Side-chain edits in an antibody Fv against a bacterial HTH protein

The target is a bacterial HTH iclR-type domain-containing protein, possibly just one domain of it: MSGCGSKELSGEHKQVLEALAKQGGPCGNKDIVEATGLDKKVVTSKITALKKKGLVDSPVRCKYGITEDGQAALKS

The starting binder is an antibody Fv: VH: EVQLVQSGAEVKKPGASVKVSCKASGYTFTDYTMHWVRQAPGQGLEWIGYIAPDDGYTTYRRKFQGRVTMTADTSTSTVYMELSSLRSEDTAVYYCARLDDDSFAFDYWGQGTLVTVSS VL: DVQVTQSPSSLSASVGDRVTITCRSSQSFKDHKRGNYLSWYLHKPGKAPQLLIYEVSNRASGVPDRFSGSGSGTDFTLTISSLQPEDFATYYCQQYLFNLWTFGQGTKVEIK

Predicted complex (target, then binder):
């Protein structure tokens, strides 16, 4: 697995990541739901997936922030 | 009273590893992330990364990825930071620091551990 | 890449003086809903750093009111309204942005 392939974000993953980028700091599920208009369960699922990819982090319990890799993913 | 007590000073040769401990008391250990910050002689403070003690999750600044490993032992309320492949520029005082979830700043710090890397 | 630059690198002042230290970030919180996560720390030789100010302008518990913070966007200041002998120290600003905690290089305040 040595390719420099594009990792295109799904529409909902991208919406969550963009919302976190605009917040500038960590925010909870409620803040992300409000910013994206997505259902709470969808937001939770996408945060979990983004965190596993290292695009989102949780330095405070139940609050999430975009990482440097997450910012790079939005620019691609 | 919140206290963070670190292990003692270390002298290492280039290429070795060092493991610094930070024992926490006075709060619920698993509720806060523990960060590591260092200060080289004549230099400012430099953030290294953190560990979340509740599930062992770690994040490291890219500069340190591949050389740093953080672990936590919840039974002793202790975090560890191991830095490998030491170089002379790793000579620094290493601090553990707790991130406060309201202020989003480091409200309590350990006393610091001097790590000296010399041939 | 987030960079934080303090000014001046050092200064000398007398007890009672008003001291101002500036901090400039390469990245802004200006368009974000969350407040600015900019903090100030005091650090004396042989001691751990001490939190003074968080979120630009809030004093940490037990910090005297002669310490105040202000600023927005990329430009921030720490002000000591009347310098005391115990204020001899190095001061650091620190910004959290994009999951990075970035410190300024420090400002050493020396008492004349």

The site spans target loops at G24 to C27, D57 to R61 and G65 to T67, plus helix residues including Q23, D31, K51 and E68. Binder residues are marked HC (heavy chain) or LC (light chain), numbered sequentially along each chain. All structures and outcomes here are computed predictions, untested by experiment.

What happens with HC F104L, in CDR-H3? The phenylalanine has no contacts to describe, because the starting design cannot be placed reliably on the target. The predicted effect is strongly positive, and this variant becomes the incumbent, the best design so far and the base for further edits. The leucine rests against target P26, probably fitting where the larger ring does not.

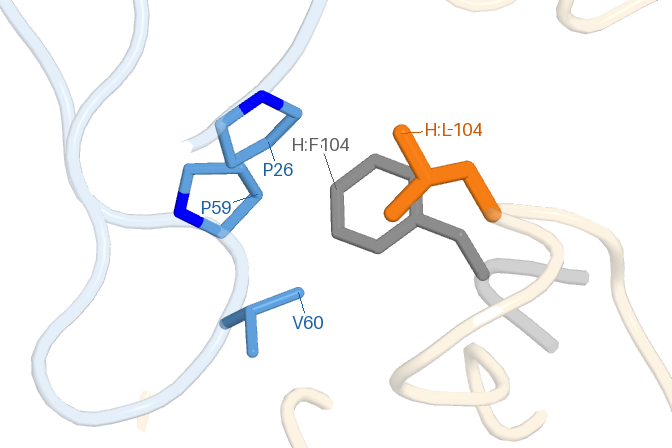
HC F104L is shown with the old side chain in gray, the new one in orange, and target P26, P59 and V60 in blue. In every panel, a dashed line is a polar contact in that particular model; the discussion ignores those that don't recur across predictions.

How does HC L99F fare, enlarging a CDR-H3 leucine that lies against target P59? The predicted effect is strongly negative, so the leucine stays. This variant has no dependable pose, which suggests there is too little room beside the proline for an aromatic ring.

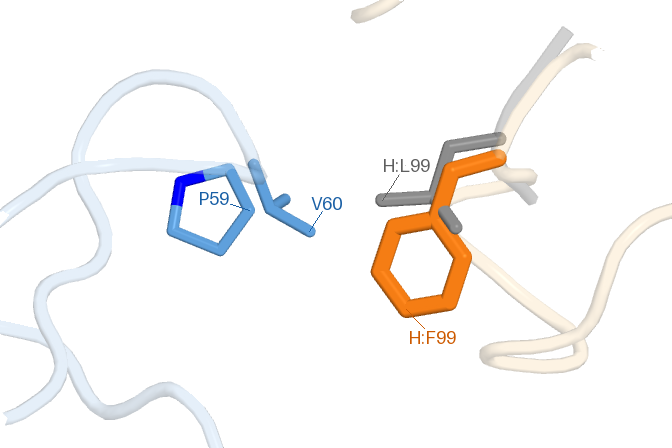
HC L99F is shown beside target P59 and V60.

What about LC F98Y, in CDR-L3? The phenylalanine touches target E68 and Q71 and shares a backbone hydrogen bond with E68. The predicted effect is neutral, and the edit is not kept. Tyrosine preserves these contacts and reaches target I66 and T67, while HC Y50 gains a hydrogen bond to the target S58 backbone. The extra contacts bring no evident benefit.

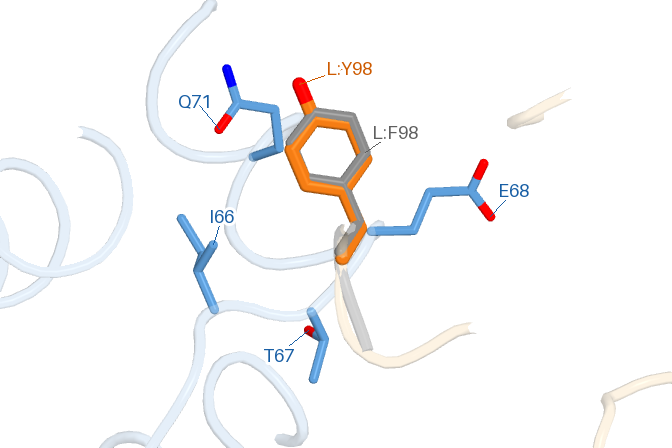
LC F98Y appears with target I66, T67, E68 and Q71.

What does HC D101T do, where a CDR-H3 aspartate sits against target V60? Its predicted effect is positive, and the edit joins the incumbent. Threonine touches the same valine, so the gain may come from no longer holding a charge against a nonpolar side chain.

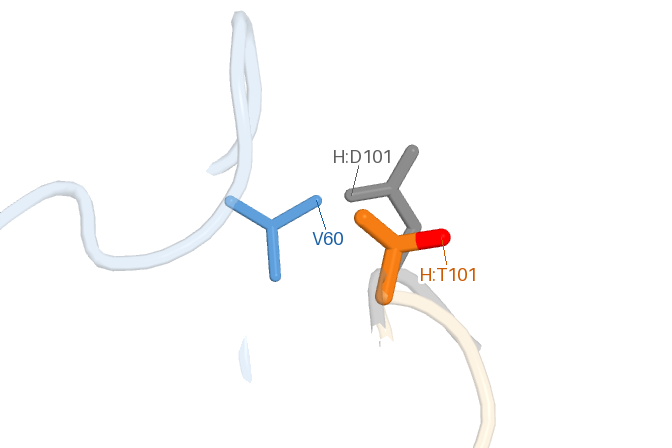
HC D101T is shown next to target V60.

And LC N99H? This CDR-L3 asparagine hydrogen-bonds to target D57 and nestles against both D57 and T67. Here the predicted effect is strongly negative. Histidine only grazes target I66 and T67, and the hydrogen bond is gone. Its ring probably cannot put a donor where the compact amide does.

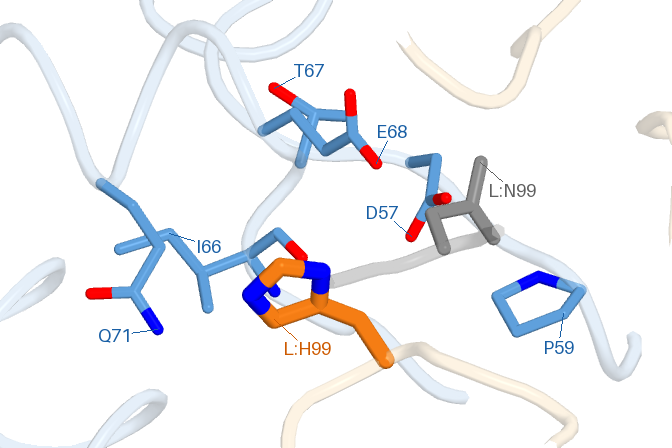
LC N99H appears among target residues including D57, I66 and T67.

What follows from HC L99N, which swaps the leucine on target P59 for a polar residue of similar size? The predicted effect is negative. Asparagine hardly reaches the proline. Taken with the phenylalanine variant, this suggests the position needs both moderate size and a nonpolar surface.

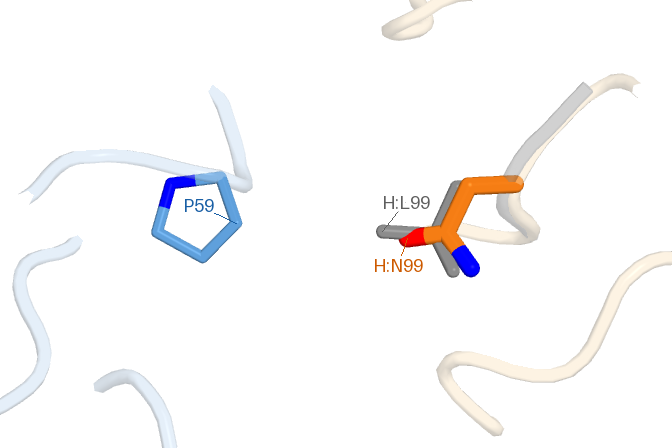
HC L99N is shown with target P59.

How about LC N99K, putting a positive charge in place of the asparagine that bonds to target D57 and touches T67? The edit has a strongly negative predicted effect, and no reliable pose emerges. Lysine could in principle pair with aspartate, but like histidine it may be too large for this spot.

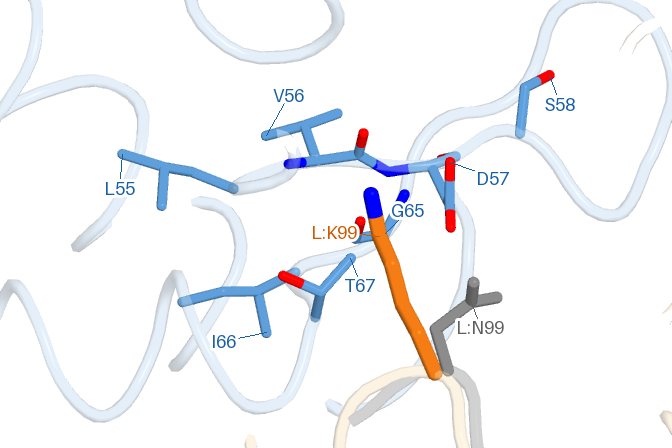
LC N99K is overlaid on the incumbent's pose, near target D57, S58, I66 and T67.

What comes of LC Y96L, where a CDR-L3 tyrosine leans on target P26? The predicted effect is negative. Leucine just brushes the proline, LC F98 loses its contacts with target E68, and LC N99 comes off target T67. New heavy-chain contacts with target V56, D57 and R61 do not compensate. The ring may help position the whole loop.

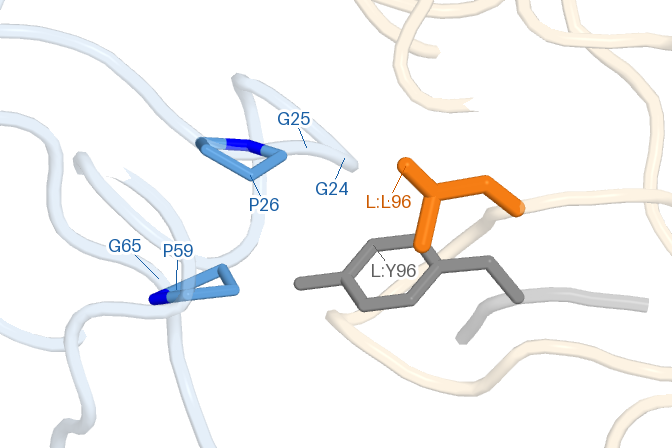
LC Y96L appears with target G24, G25, P26, P59 and G65.

What happens with LC Y37V, at a CDR-L1 tyrosine that skims target G24 and G25? The predicted effect is neutral, leaving the incumbent in place. Valine keeps a faint touch on G24, while LC R34 trades contacts with target Q23 and G25 for one with G24. The ring seems to contribute little.

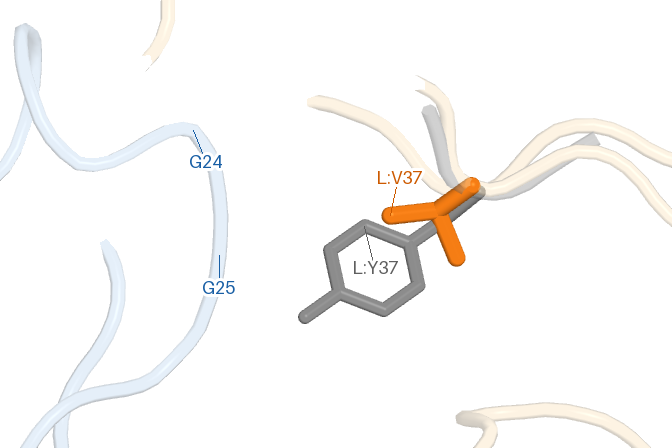
LC Y37V is shown beside target G24 and G25.

How does HC T101L compare, replacing the threonine against target V60? It comes out neutral in the prediction, so threonine stays. Leucine also contacts V60, which fits the idea that shedding the aspartate's charge matters more here than adding nonpolar bulk.

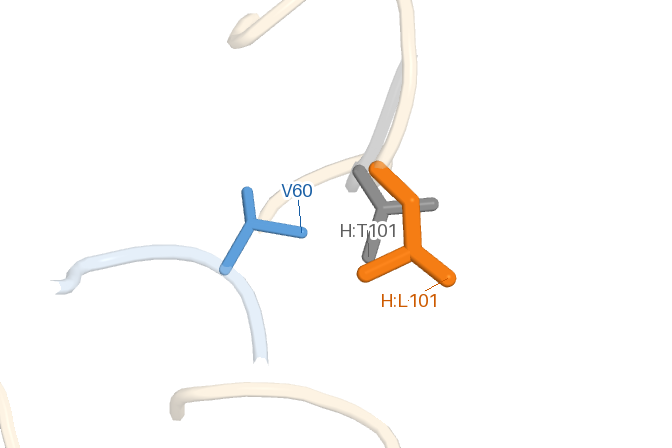
HC T101L appears next to target V60.

What does LC H32G do, removing a CDR-L1 side chain that rests on target G24? Its predicted effect is negative. Glycine makes no lasting contact, LC K33 loses its backbone hydrogen bond with target K22, and LC R34 stops packing against target Q23 and G25, although LC F29 now meets G24. Lost packing and a more flexible loop may both contribute.

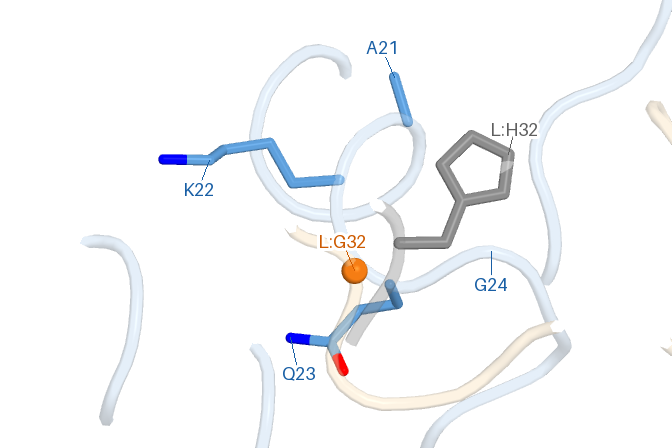
LC H32G is shown with target A21, K22, Q23 and G24.

What about HC Y57H, in CDR-H2? The tyrosine lies against target K51 and D57 and hydrogen-bonds to the latter. The predicted effect is positive, making this variant the incumbent. Histidine instead sits against target S58 and hydrogen-bonds to its backbone. The shorter ring may suit this loop better, especially as target D57 has other partners.

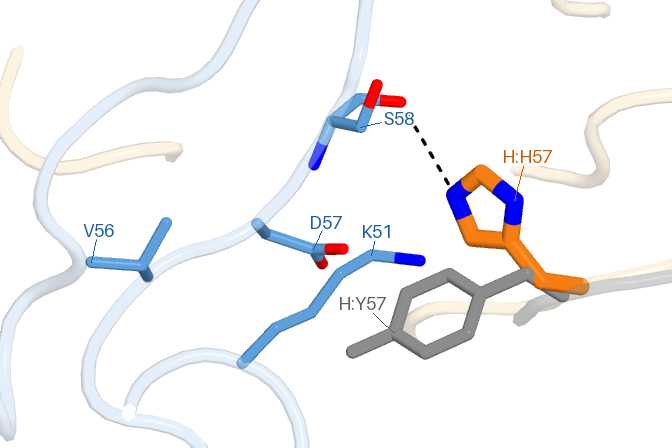
HC Y57H appears with target K51, V56, D57 and S58.

How does LC F98Y fare on this incumbent? The phenylalanine still touches target E68 and Q71, with its backbone bonded to E68. Again the predicted effect is neutral, and phenylalanine is retained. Tyrosine adds target I66 and T67 as before, and HC H57 picks up target K51. The shared ring and backbone bond probably do the useful work.

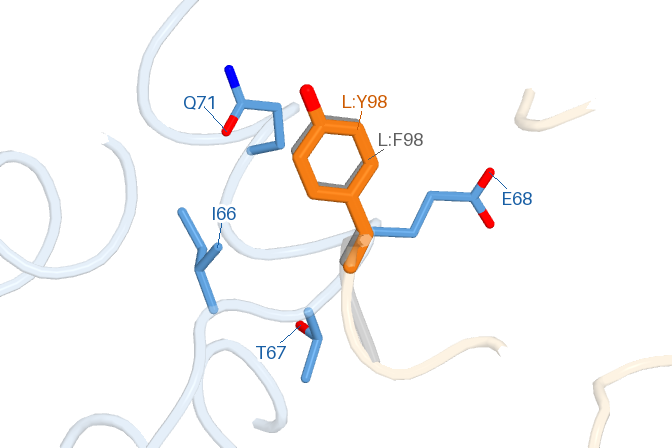
LC F98Y is shown near target I66, T67, E68 and Q71.

What comes of HC Y50V, where a CDR-H2 tyrosine hydrogen-bonds to target D57 and presses on P59? The predicted effect is large and negative. Valine has no consistent contact with the target, HC T33 loses its packing on P59, and HC R62 loses its salt bridge to target E68. New light-chain contacts with target Q23 and P59 do not make up for this. Valine is probably too short, and it has no hydroxyl.

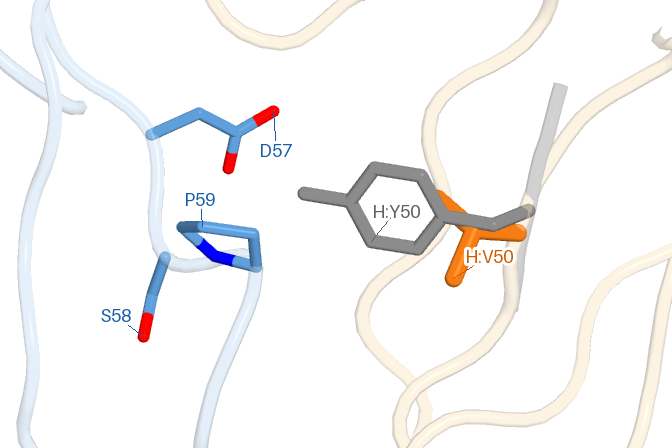
HC Y50V appears beside target D57, S58 and P59.

And HC D102E, lengthening a CDR-H3 aspartate that makes no persistent target contact? The predicted effect is neutral, and the incumbent stands. Glutamate finds no stable partner either, so keeping the charge and adding a carbon likely changes little.

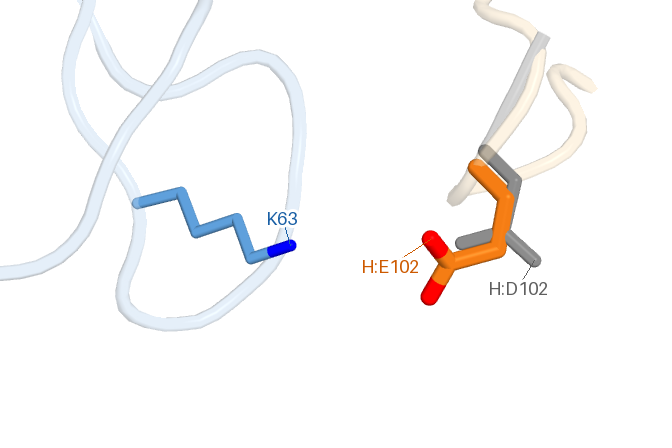
HC D102E is shown with target K63.

What does HC Y50S do, putting a small hydroxyl side chain in place of the tyrosine on target D57 and P59? The predicted effect is negative, though less so than with valine. Serine holds no contact with the target, and HC T33 again loses its packing on P59. A hydroxyl seems insufficient without the ring's reach. The contacts do not fully explain why serine costs less.

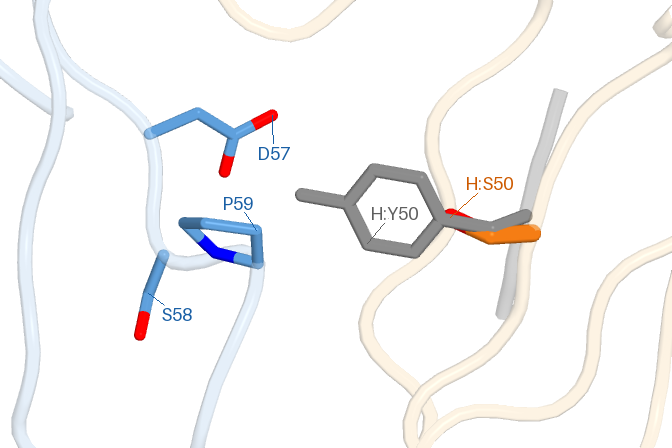
HC Y50S appears near target D57, S58 and P59.

The best design overall carries HC F104L, HC D101T and HC Y57H. Their combined predicted effect is strongly positive, and the interface is modelled with confidence.

Its sequence is: VH: EVQLVQSGAEVKKPGASVKVSCKASGYTFTDYTMHWVRQAPGQGLEWIGYIAPDDGHTTYRRKFQGRVTMTADTSTSTVYMELSSLRSEDTAVYYCARLDTDSLAFDYWGQGTLVTVSS VL: DVQVTQSPSSLSASVGDRVTITCRSSQSFKDHKRGNYLSWYLHKPGKAPQLLIYEVSNRASGVPDRFSGSGSGTDFTLTISSLQPEDFATYYCQQYLFNLWTFGQGTKVEIK

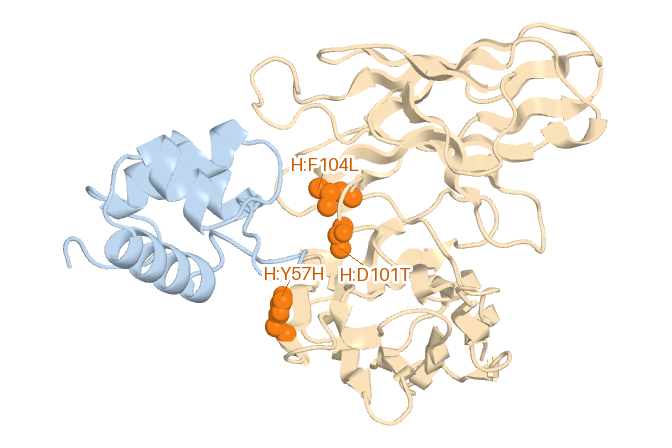
The final complex is shown with the target in pale blue, the binder in pale orange, and side chains that differ from the start as orange spheres.

Against this target, the predictions favor closely fitted packing on two prolines. Target P26 takes leucine at HC 104 and tyrosine at LC 96, while target P59 takes leucine at HC 99 and tyrosine at HC 50. Beside target V60, HC 101 does better uncharged, as either threonine or leucine.

They also favor hydrogen bonds made with suitable reach: HC Y50 and LC N99 to target D57, and HC H57 to the target S58 backbone. LC H32 covers target G24, and LC 98 accepts phenylalanine or tyrosine. Modelled salt bridges, at positions no variant edits, link HC D31 and HC D54 to target R61, HC R62 to target E68 and D69, and LC R34 to target D31.

The predictions argue against phenylalanine at HC 99 or HC 104, a polar residue at HC 99, larger side chains at LC 99, and trimming the rings at HC 50, LC 96 or LC 32.